# A minibinder against an Acinetobacter GNAT family N-acetyltransferase

The binder covered a stretch of β-strands on the target, a GNAT family N-acetyltransferase from Acinetobacter, along with the helices and loops around them. This surface offered exposed backbone, aromatic and aliphatic side chains, and scattered charges. All structures and outcomes here were computational predictions, and none was measured in a lab.

Target sequence: MNSLNVFLLSISDAENTFNYLQDDELYLYILDVKYENIQQLRNRYQSLIDGSHNPNEEWMNWIIYSDFHKNYPIGTIQATVLKNEKKAYVGYVIYKKYWNQGYGYSALQWLENFLKEKDNVQYLEGYVAVS

Starting binder, 67 residues: MPAVSAVRPSEVEVEEEEVVEVETEDGATVEVVEVEYKVNGGRRKRRRMARIRVPVGAAKSLVAYSQ

Co-folded model of the target and the binder:
């Protein structure tokens, strides 16, 4: 199982993730549309970091690297905790260059272990493409 | 599976639910839903997705159903 290095997402990560996000095949799997330029991506990362205005809803976002690809991000991990419902929406994106190496599984395990320490999370929920 | 999407309810509306029962040892449920979300430029898009719910500790089932 591949080890991950996980860091909080920052706005400057847009510079190192933008080109990976230009791969059309990625959008077969995610709820997003390709960003046209790095500034649009910075704006998105800013809004993610700013978080929700709903106090019941906590947004968390991470960028990930592997031990084998230490200078390049391999994807992102995200969670949205709904405190009143004791659940979290969970997700990850692995960039196409790093597909089929077990990183998606590793990302999800990392996130689950992180969320297990939160008293207000009993269920995980994720959305996957159906076609 | 290259991605699993985390929905943020303040940004996304789920308009339709179909339950496709999947009985698992880990207590997972799978529903097919339509998700309406905003994209760049303020346009809304609709997408069919499988919503998979598992208890904490059973996250590997999300990957199993995502294949």
């Amino acid at each position: 199982m591949n080890s991950l290095n996980v860091f909080l997402l920052s706005i400057s990560d847009a510079e190192n993730t933008f080109n990976y996000l230009q791969d059309d095949e990625l959008y077969l799997y995610i709820l997003d549309v390709k960003y046209e330029n790095i500034q649009q991506l910075r704006n998105r990362y800013q809004s993610l970091i700013d978080g929700s205005h709903n106090p019941n809803e906590e947004w968390m976002n991470w960028i990930i690297y592997s031990d084998f690809h230490k200078n390049y991000p391999i994807g992102t991990i995200q969670a949205t905790v709904l405190k009143n419902e004791k659940k979290a929406y969970v997700g990850y994106v692995i960039y196409k260059k790093y597909w089929n190496q077990g990183y998606g599984y590793s990302a999800l395990q990392w996130l689950e272990n992180f969320l297990k320490e939160k008293d207000n999370v009993q269920y995980l929920e994720g959305y996957v493409a159906v076609s | 599976m290259p991605a699993v999407s985390a929905v943020r309810p303040s940004e996304v509306e789920v308009e339709e639910e179909e339950v496709v029962e999947v009985e698992t040892e880990d207590g997972a449920t799978v529903e097919v839903v339509e998700v309406e979300y905003k994209v760049n430029g303020g346009r809304r898009k609709r997408r069919r997705m499988a919503r998979i719910r598992v208890p904490v500790g059973a996250a590997k089932s999300l990957v199993a159903y995502s294949q």

Each round changed the parent sequence, meaning the best design up to that point. Changed residues always belong to the binder, and the residues they touched belong to the target.

## The N-terminal strand and the loop after it

Round 1 changed Arg8 to Tyr, Tyr37 to Trp and Lys45 to Arg. Arg8 had rested against Leu48, Trp59 and Thr80 and hydrogen-bonded to Gln78, close to the like charge of target Arg44. Tyr37 had touched Leu31, and Lys45 had grazed Val33. The variant was predicted to bind about as well as the parent sequence and was not kept. Tyr8 retained Leu48 and Trp59 and hydrogen-bonded to Asn61 and Gln78, Trp37 added Asp32, and Arg45 settled against Val33. Any relief of charge repulsion was apparently small or offset elsewhere.

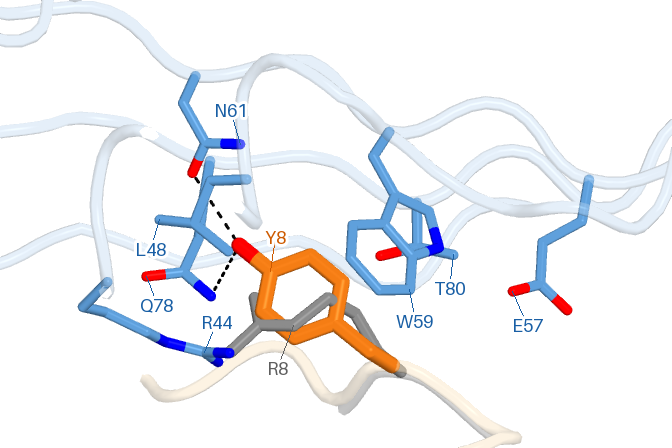
Arg8 to Tyr, with the old side chain in gray, the new one in orange, and target residues including Arg44, Trp59, Asn61 and Gln78 in blue. The close-ups each come from a single predicted structure, whose polar contacts are dashed; only those that persist from model to model count as bonds in the text.

Round 2 changed Val7, a loop residue lying against Tyr127, to Pro. The change left the modelled affinity essentially unaltered, and the parent sequence stayed. Pro7 reached Leu31 as well, but binder Ala6 lost its backbone hydrogen bond with target Val90, so gains and losses may have cancelled.

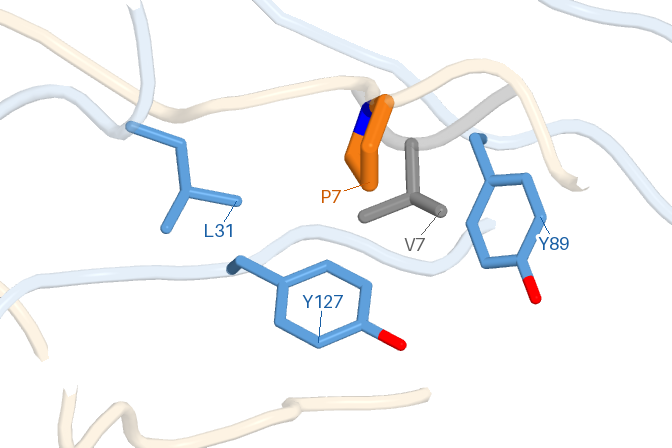
Val7 to Pro, with target Leu31, Tyr89 and Tyr127.

Round 3 changed Val4 to Ala, Val7 to Ile and Ser10 to Gln. Val4 had sat among Gly91, Tyr92, Gly126 and Val128, pairing its backbone with Tyr92. Val7 had touched Tyr127, and Ser10 had hydrogen-bonded to Glu57. These changes were expected to leave the binder less able to bind and were dropped. Ile7 kept Tyr127 and Gln10 moved to Leu48 and Trp59, but Ala4 only brushed Tyr29 and Tyr92, and binder residues 1, 2 and 4 lost their backbone bonds to the target. Valine's bulk may have anchored this whole segment, although that change was not tested alone.

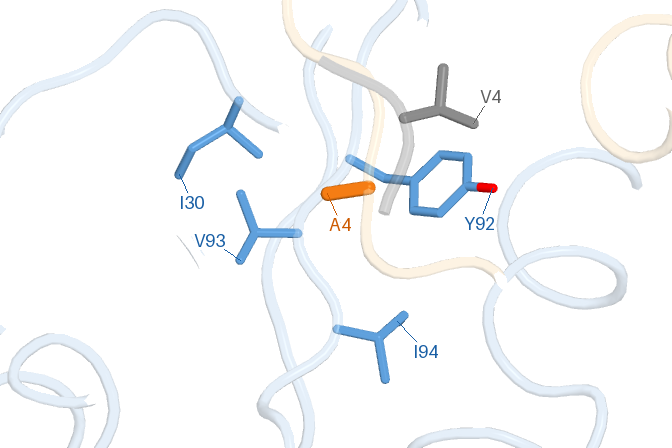
Val4 to Ala, with the old binder laid onto the new pose beside target Ile30, Tyr92, Val93 and Ile94.

Round 4 changed Arg8 to Asn, Tyr37 to Trp and Val63 to Leu. Arg8 had lain on the Trp59 patch near target Arg44, Tyr37 on Leu31, and the helix residue Val63 on Tyr105 and Leu108. Predicted binding surpassed that of the parent sequence, and all three changes were carried forward. The neutral Asn8 hydrogen-bonded to Trp59 and Thr80, Trp37 added Asp32, and the longer Leu63 reached Tyr92. Round 1 had also introduced Trp37 and removed the charge at position 8 without benefit, which suggested that the fit of Asn8 or Leu63 mattered.

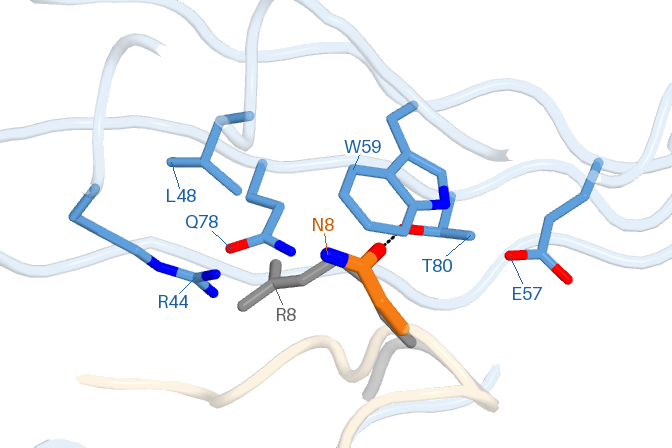
Arg8 to Asn, with target residues including Arg44, Trp59, Gln78 and Thr80.

## The fourth strand and the helix

Round 5 changed Lys45 to Trp, Ile52 to Asn and Val54 to Leu, all on the fourth strand. Lys45 had touched Val33, Ile52 had covered Val128 while pairing with the backbone of Gly126, and Val54 had paired with Leu124. In the prediction, this variant bound far worse, and it was discarded. Trp45 added Leu31 and Leu54 leaned on Leu124, while Asn52 kept its backbone bond but lost Val128. Placing a polar amide at a hydrophobic contact was a plausible cause, though the two bulkier residues may have contributed.

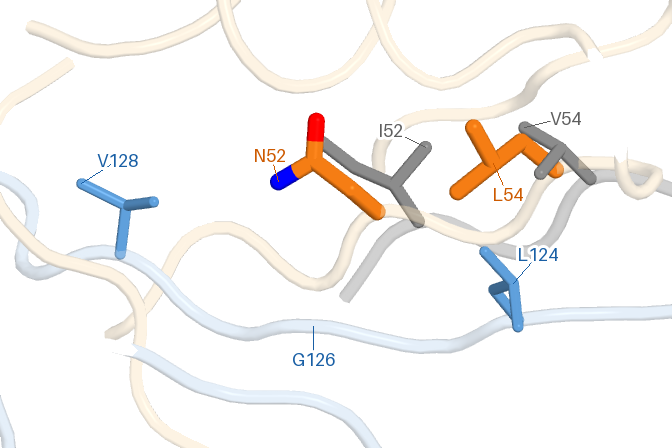
Ile52 to Asn and Val54 to Leu, with target Leu124, Gly126 and Val128.

Round 6 changed Lys45 to Phe, Ala59 to His and Ser66 to Gly. Lys45 had touched Val33 and Ser66 had touched Val128. Ala59, in the helix, had nestled against Leu108 and Glu112, with a backbone hydrogen bond to the latter. Together the changes compromised the computed affinity, and none was retained. Phe45 stayed on Val33, but neither His59 nor Gly66 held a lasting contact. Histidine was probably too large for the space alanine had filled, and glycine may have loosened the tail.

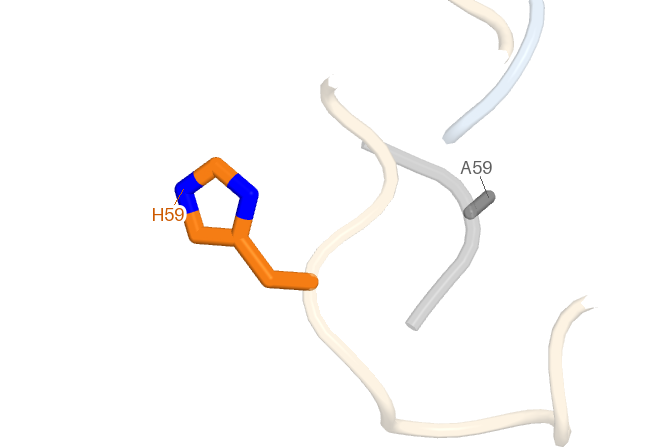
Ala59 to His, with the old binder laid onto the new pose and no target residue near enough to draw.

Round 7 changed Val4 to Leu, Ala50 to Val and Pro55 to Asn. Val4 had occupied the site between Tyr92 and Val128, Ala50 had paired with the backbone of Val128, and Pro55 had rested on Tyr123. The binder was expected to be just as able to bind, so the parent sequence stood. Leu4 traded Val128 for Val90, both it and Val50 kept their backbone bonds, and Asn55 only skimmed Gln122 and Tyr123. Alongside round 3, this suggested that position 4 tolerated a larger aliphatic side chain more readily than a smaller one.

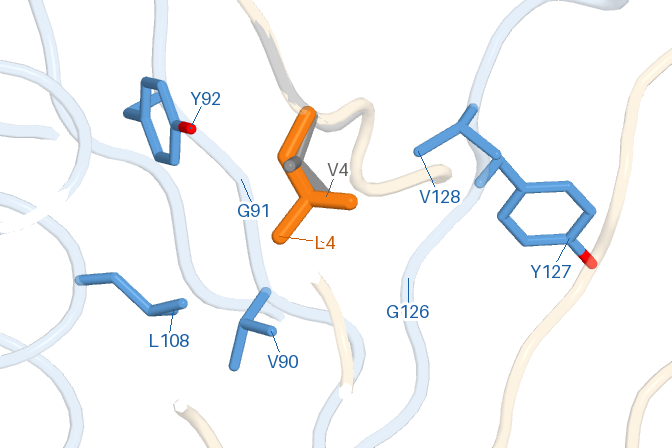
Val4 to Leu, with target residues including Val90, Gly91, Tyr92 and Val128.

## The N-terminus and the rim of the interface

Round 8 changed Pro2 to Lys, Asn8 to Pro and Trp37 to Phe. Pro2 had lain against Tyr29 and Trp99 and paired with Ile94, Asn8 had hydrogen-bonded to Trp59 and Thr80, and Trp37 had covered Leu31 and Asp32. Modelled binding trailed that of the parent sequence, which was kept. Lys2 and Phe37 had the same partners as before, whereas Pro8 touched Trp59 without either hydrogen bond. Losing those bonds, or stiffening the loop, could explain the decline, but the changes were not separated.

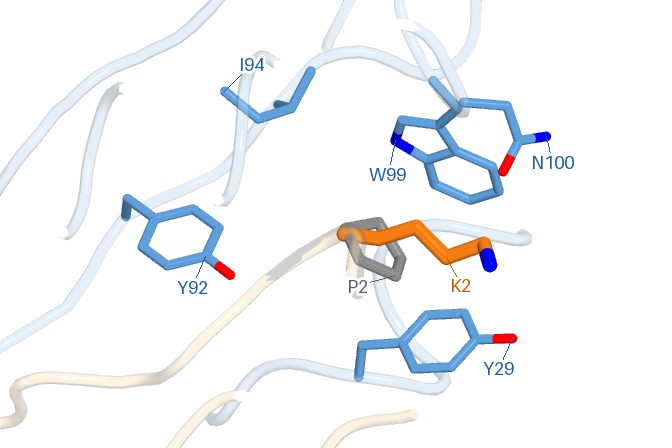
Pro2 to Lys, with target residues including Tyr29, Ile94 and Trp99.

Round 9 changed Lys60, a helix residue lying on Tyr105, to Ser. This variant was predicted to bind about the same and was not adopted. Ser60 made only glancing contact with Tyr105, Leu108 and Gln109, so the long lysine side chain had probably contributed little.

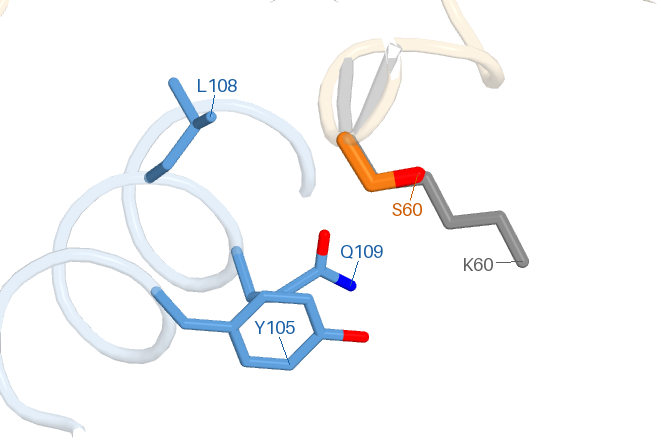
Lys60 to Ser, with target Tyr105, Leu108 and Gln109.

Round 10 changed Glu17, which sat on the second strand without a persistent target contact, to Val. The change improved the predicted affinity and became part of the parent sequence. Val17 had no persistent contact either, although binder Val14 now touched target Tyr127. Valine favors β-strands and may have steadied the binder's sheet, but contacts at the changed position did not explain the gain.

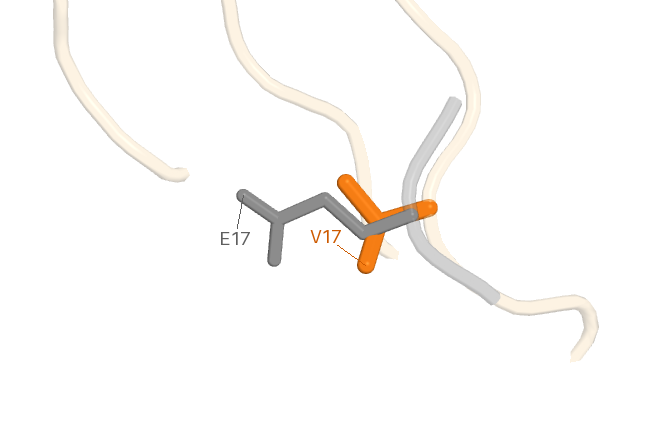
Glu17 to Val, with no target residue near enough to draw.

Round 11 changed Met1 to Gln, Pro2 to Ala and Leu63 to Met. The backbone of Met1 had bonded to Tyr92, Pro2 had engaged Tyr29, Trp99 and Ile94, and Leu63 had touched Tyr92, Tyr105 and Leu108. The changes were expected to leave binding much as it was, and they were set aside. Gln1 took over Trp99, Ala2 took over the bond to Tyr92, and Met63 exchanged Tyr92 for Gly104. The N-terminus seemed able to rearrange at little net cost.

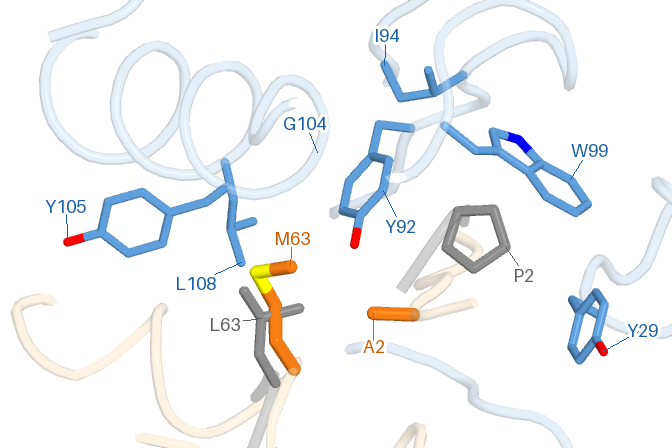
Leu63 to Met and Pro2 to Ala, with target residues including Tyr29, Tyr92, Trp99, Tyr105 and Leu108.

## The paired strands and their neighboring loops

Round 12 changed Ala3 to Leu, Ala50 to Val and Val54 to Lys. Ala3 had touched Val93, while Ala50 and Val54 had paired with the backbones of Val128 and Leu124. Computed binding fell behind that of the parent sequence, and the variant was dropped. Both pairings survived, and Lys54 gained a salt bridge with Glu112. Leu3, however, turned to Tyr29, Ile30 and Tyr92, and binder Pro2 lost its bond with target Ile94. Since Val50 had been tolerated in round 7, crowding at position 3 or lysine at position 54 seemed the likelier cause.

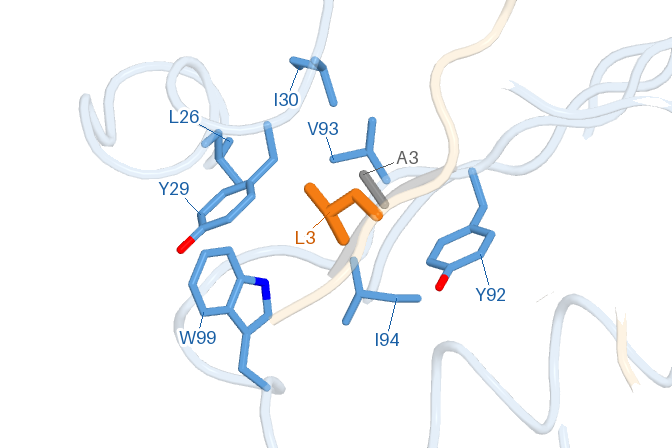
Ala3 to Leu, with target residues including Tyr29, Ile30, Tyr92 and Val93.

Round 13 changed binder Val33 to Leu, Ala50 to Lys and Arg53 to Tyr. That valine had rested on Tyr127, Ala50 had paired with Val128, and Arg53 had lain along Tyr123 and Glu125. The variant was predicted to bind worse and was not kept. Leu33 scarcely reached Tyr127, Lys50 retained its backbone bond, and Tyr53 added Lys87. Looser packing on target Tyr127, or removal of a positive charge beside target Glu125, may have been responsible.

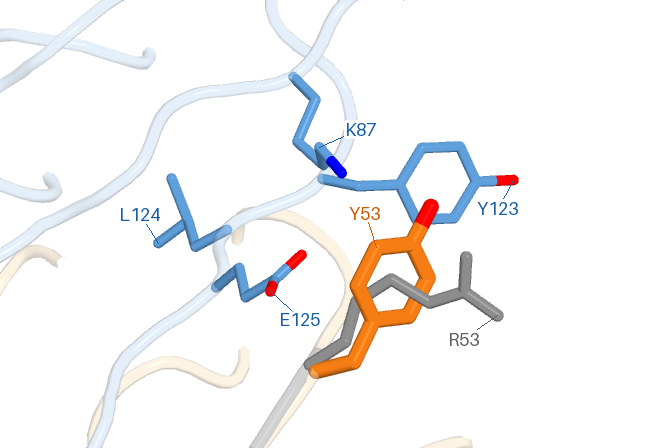
Arg53 to Tyr, with target Lys87, Tyr123, Leu124 and Glu125.

Round 14 changed Ser5 to Thr. This first-strand serine had touched Leu31 and Tyr127 and paired with the latter's backbone. The modelled affinity was conserved, and the parent sequence stayed. Thr5 made the same contacts, so its extra methyl group appeared to fit without adding much.

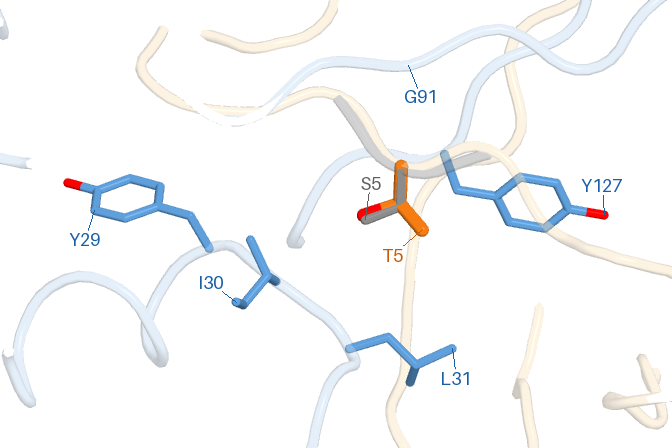
Ser5 to Thr, with target residues including Leu31 and Tyr127.

Round 15 changed Pro2 to Lys, Ala3 to Pro and Lys60 to Gly. Pro2 had engaged Tyr29, Trp99 and Ile94, Ala3 had touched Val93, and Lys60 had touched Tyr105. The changes were expected to leave the binder less able to bind and were discarded. Lys2 gave up Trp99 and Ile94 for Val128 and a backbone bond to Tyr92, Pro3 shifted to Tyr29 and Ile30, and Gly60 held no stable contact. Proline may have distorted the first strand, and glycine may have weakened the helix where serine had been tolerated.

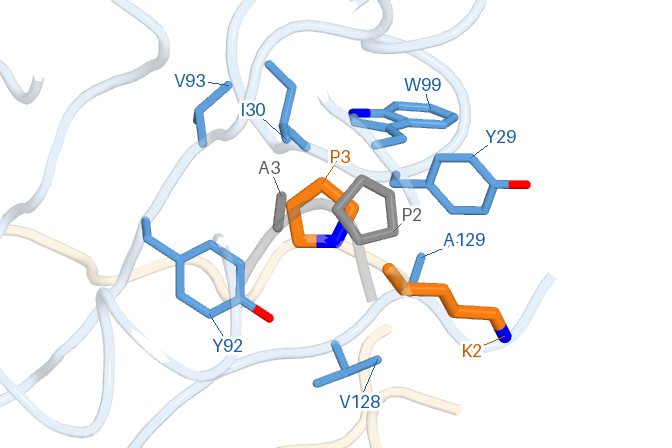
Pro2 to Lys and Ala3 to Pro, with target residues including Tyr29, Ile30, Tyr92, Trp99 and Val128.

Round 16 changed Glu11 to Asp. This loop glutamate had formed a salt bridge with Arg44 while lying against Trp59. Predicted binding trailed that of the parent sequence, so glutamate stayed. Asp11 kept the salt bridge but lost Trp59, suggesting that the extra methylene group supplied useful reach and packing.

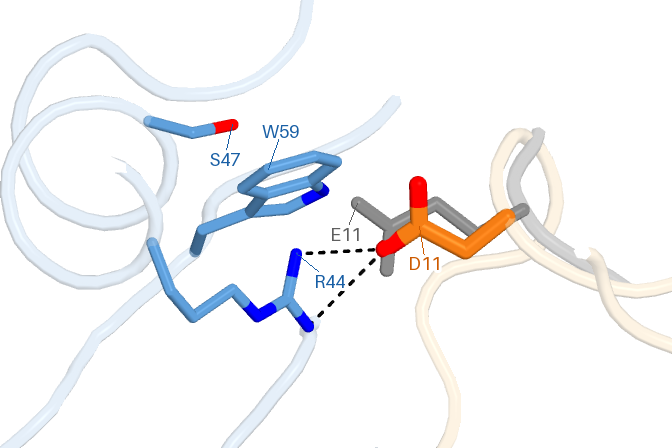
Glu11 to Asp, with target Arg44, Ser47 and Trp59.

## The interface as a whole

The best design came from round 10 and was predicted to bind better than the start, with a confidently modelled interface. It carried Arg8 to Asn, Glu17 to Val, Tyr37 to Trp and Val63 to Leu.

Final binder: MPAVSAVNPSEVEVEEVEVVEVETEDGATVEVVEVEWKVNGGRRKRRRMARIRVPVGAAKSLLAYSQ

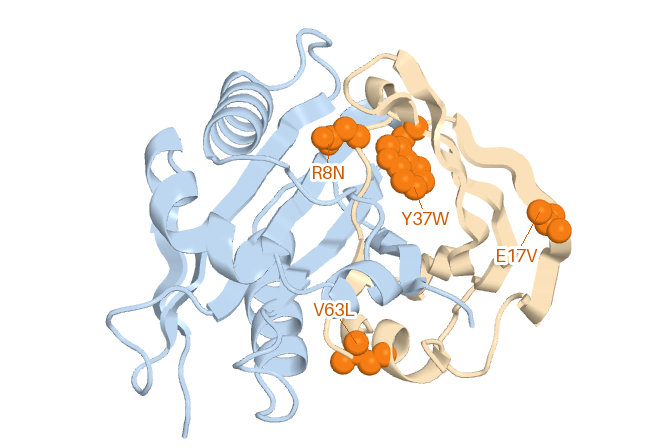
The final complex, with the target in pale blue, the binder in pale orange and the side chains that differ from the start as orange spheres.

The predictions favored a binder held by backbone pairing along two segments. Binder residues 2, 4, 5 and 6 paired with target Ile94, Tyr92, Tyr127 and Val90, and binder residues 50, 52, 54 and 56 paired with target Val128, Gly126, Leu124 and Gln122. Binder Arg47, Met49 and Arg51 also made extensive contacts but were never varied.

Single changes gave the clearest preferences: glutamate at binder position 11, long enough to meet both target Arg44 and Trp59, and valine over glutamate at 17, away from the contact surface. Grouped changes pointed less certainly to alanine at 3 and 59, valine or leucine at 4, a neutral hydrogen-bonding asparagine at 8, hydrophobic isoleucine at 52, and leucine or methionine at 63. Threonine at 5, proline at 7 and serine at 60 were tolerated.

The predictions disfavored variants that shrank binder position 4 or 11, enlarged 3 or 59, made 52 polar, or put proline at 3 or 8. New side-chain contacts, even a salt bridge, did not ensure better predicted binding when existing pairing or packing was disturbed.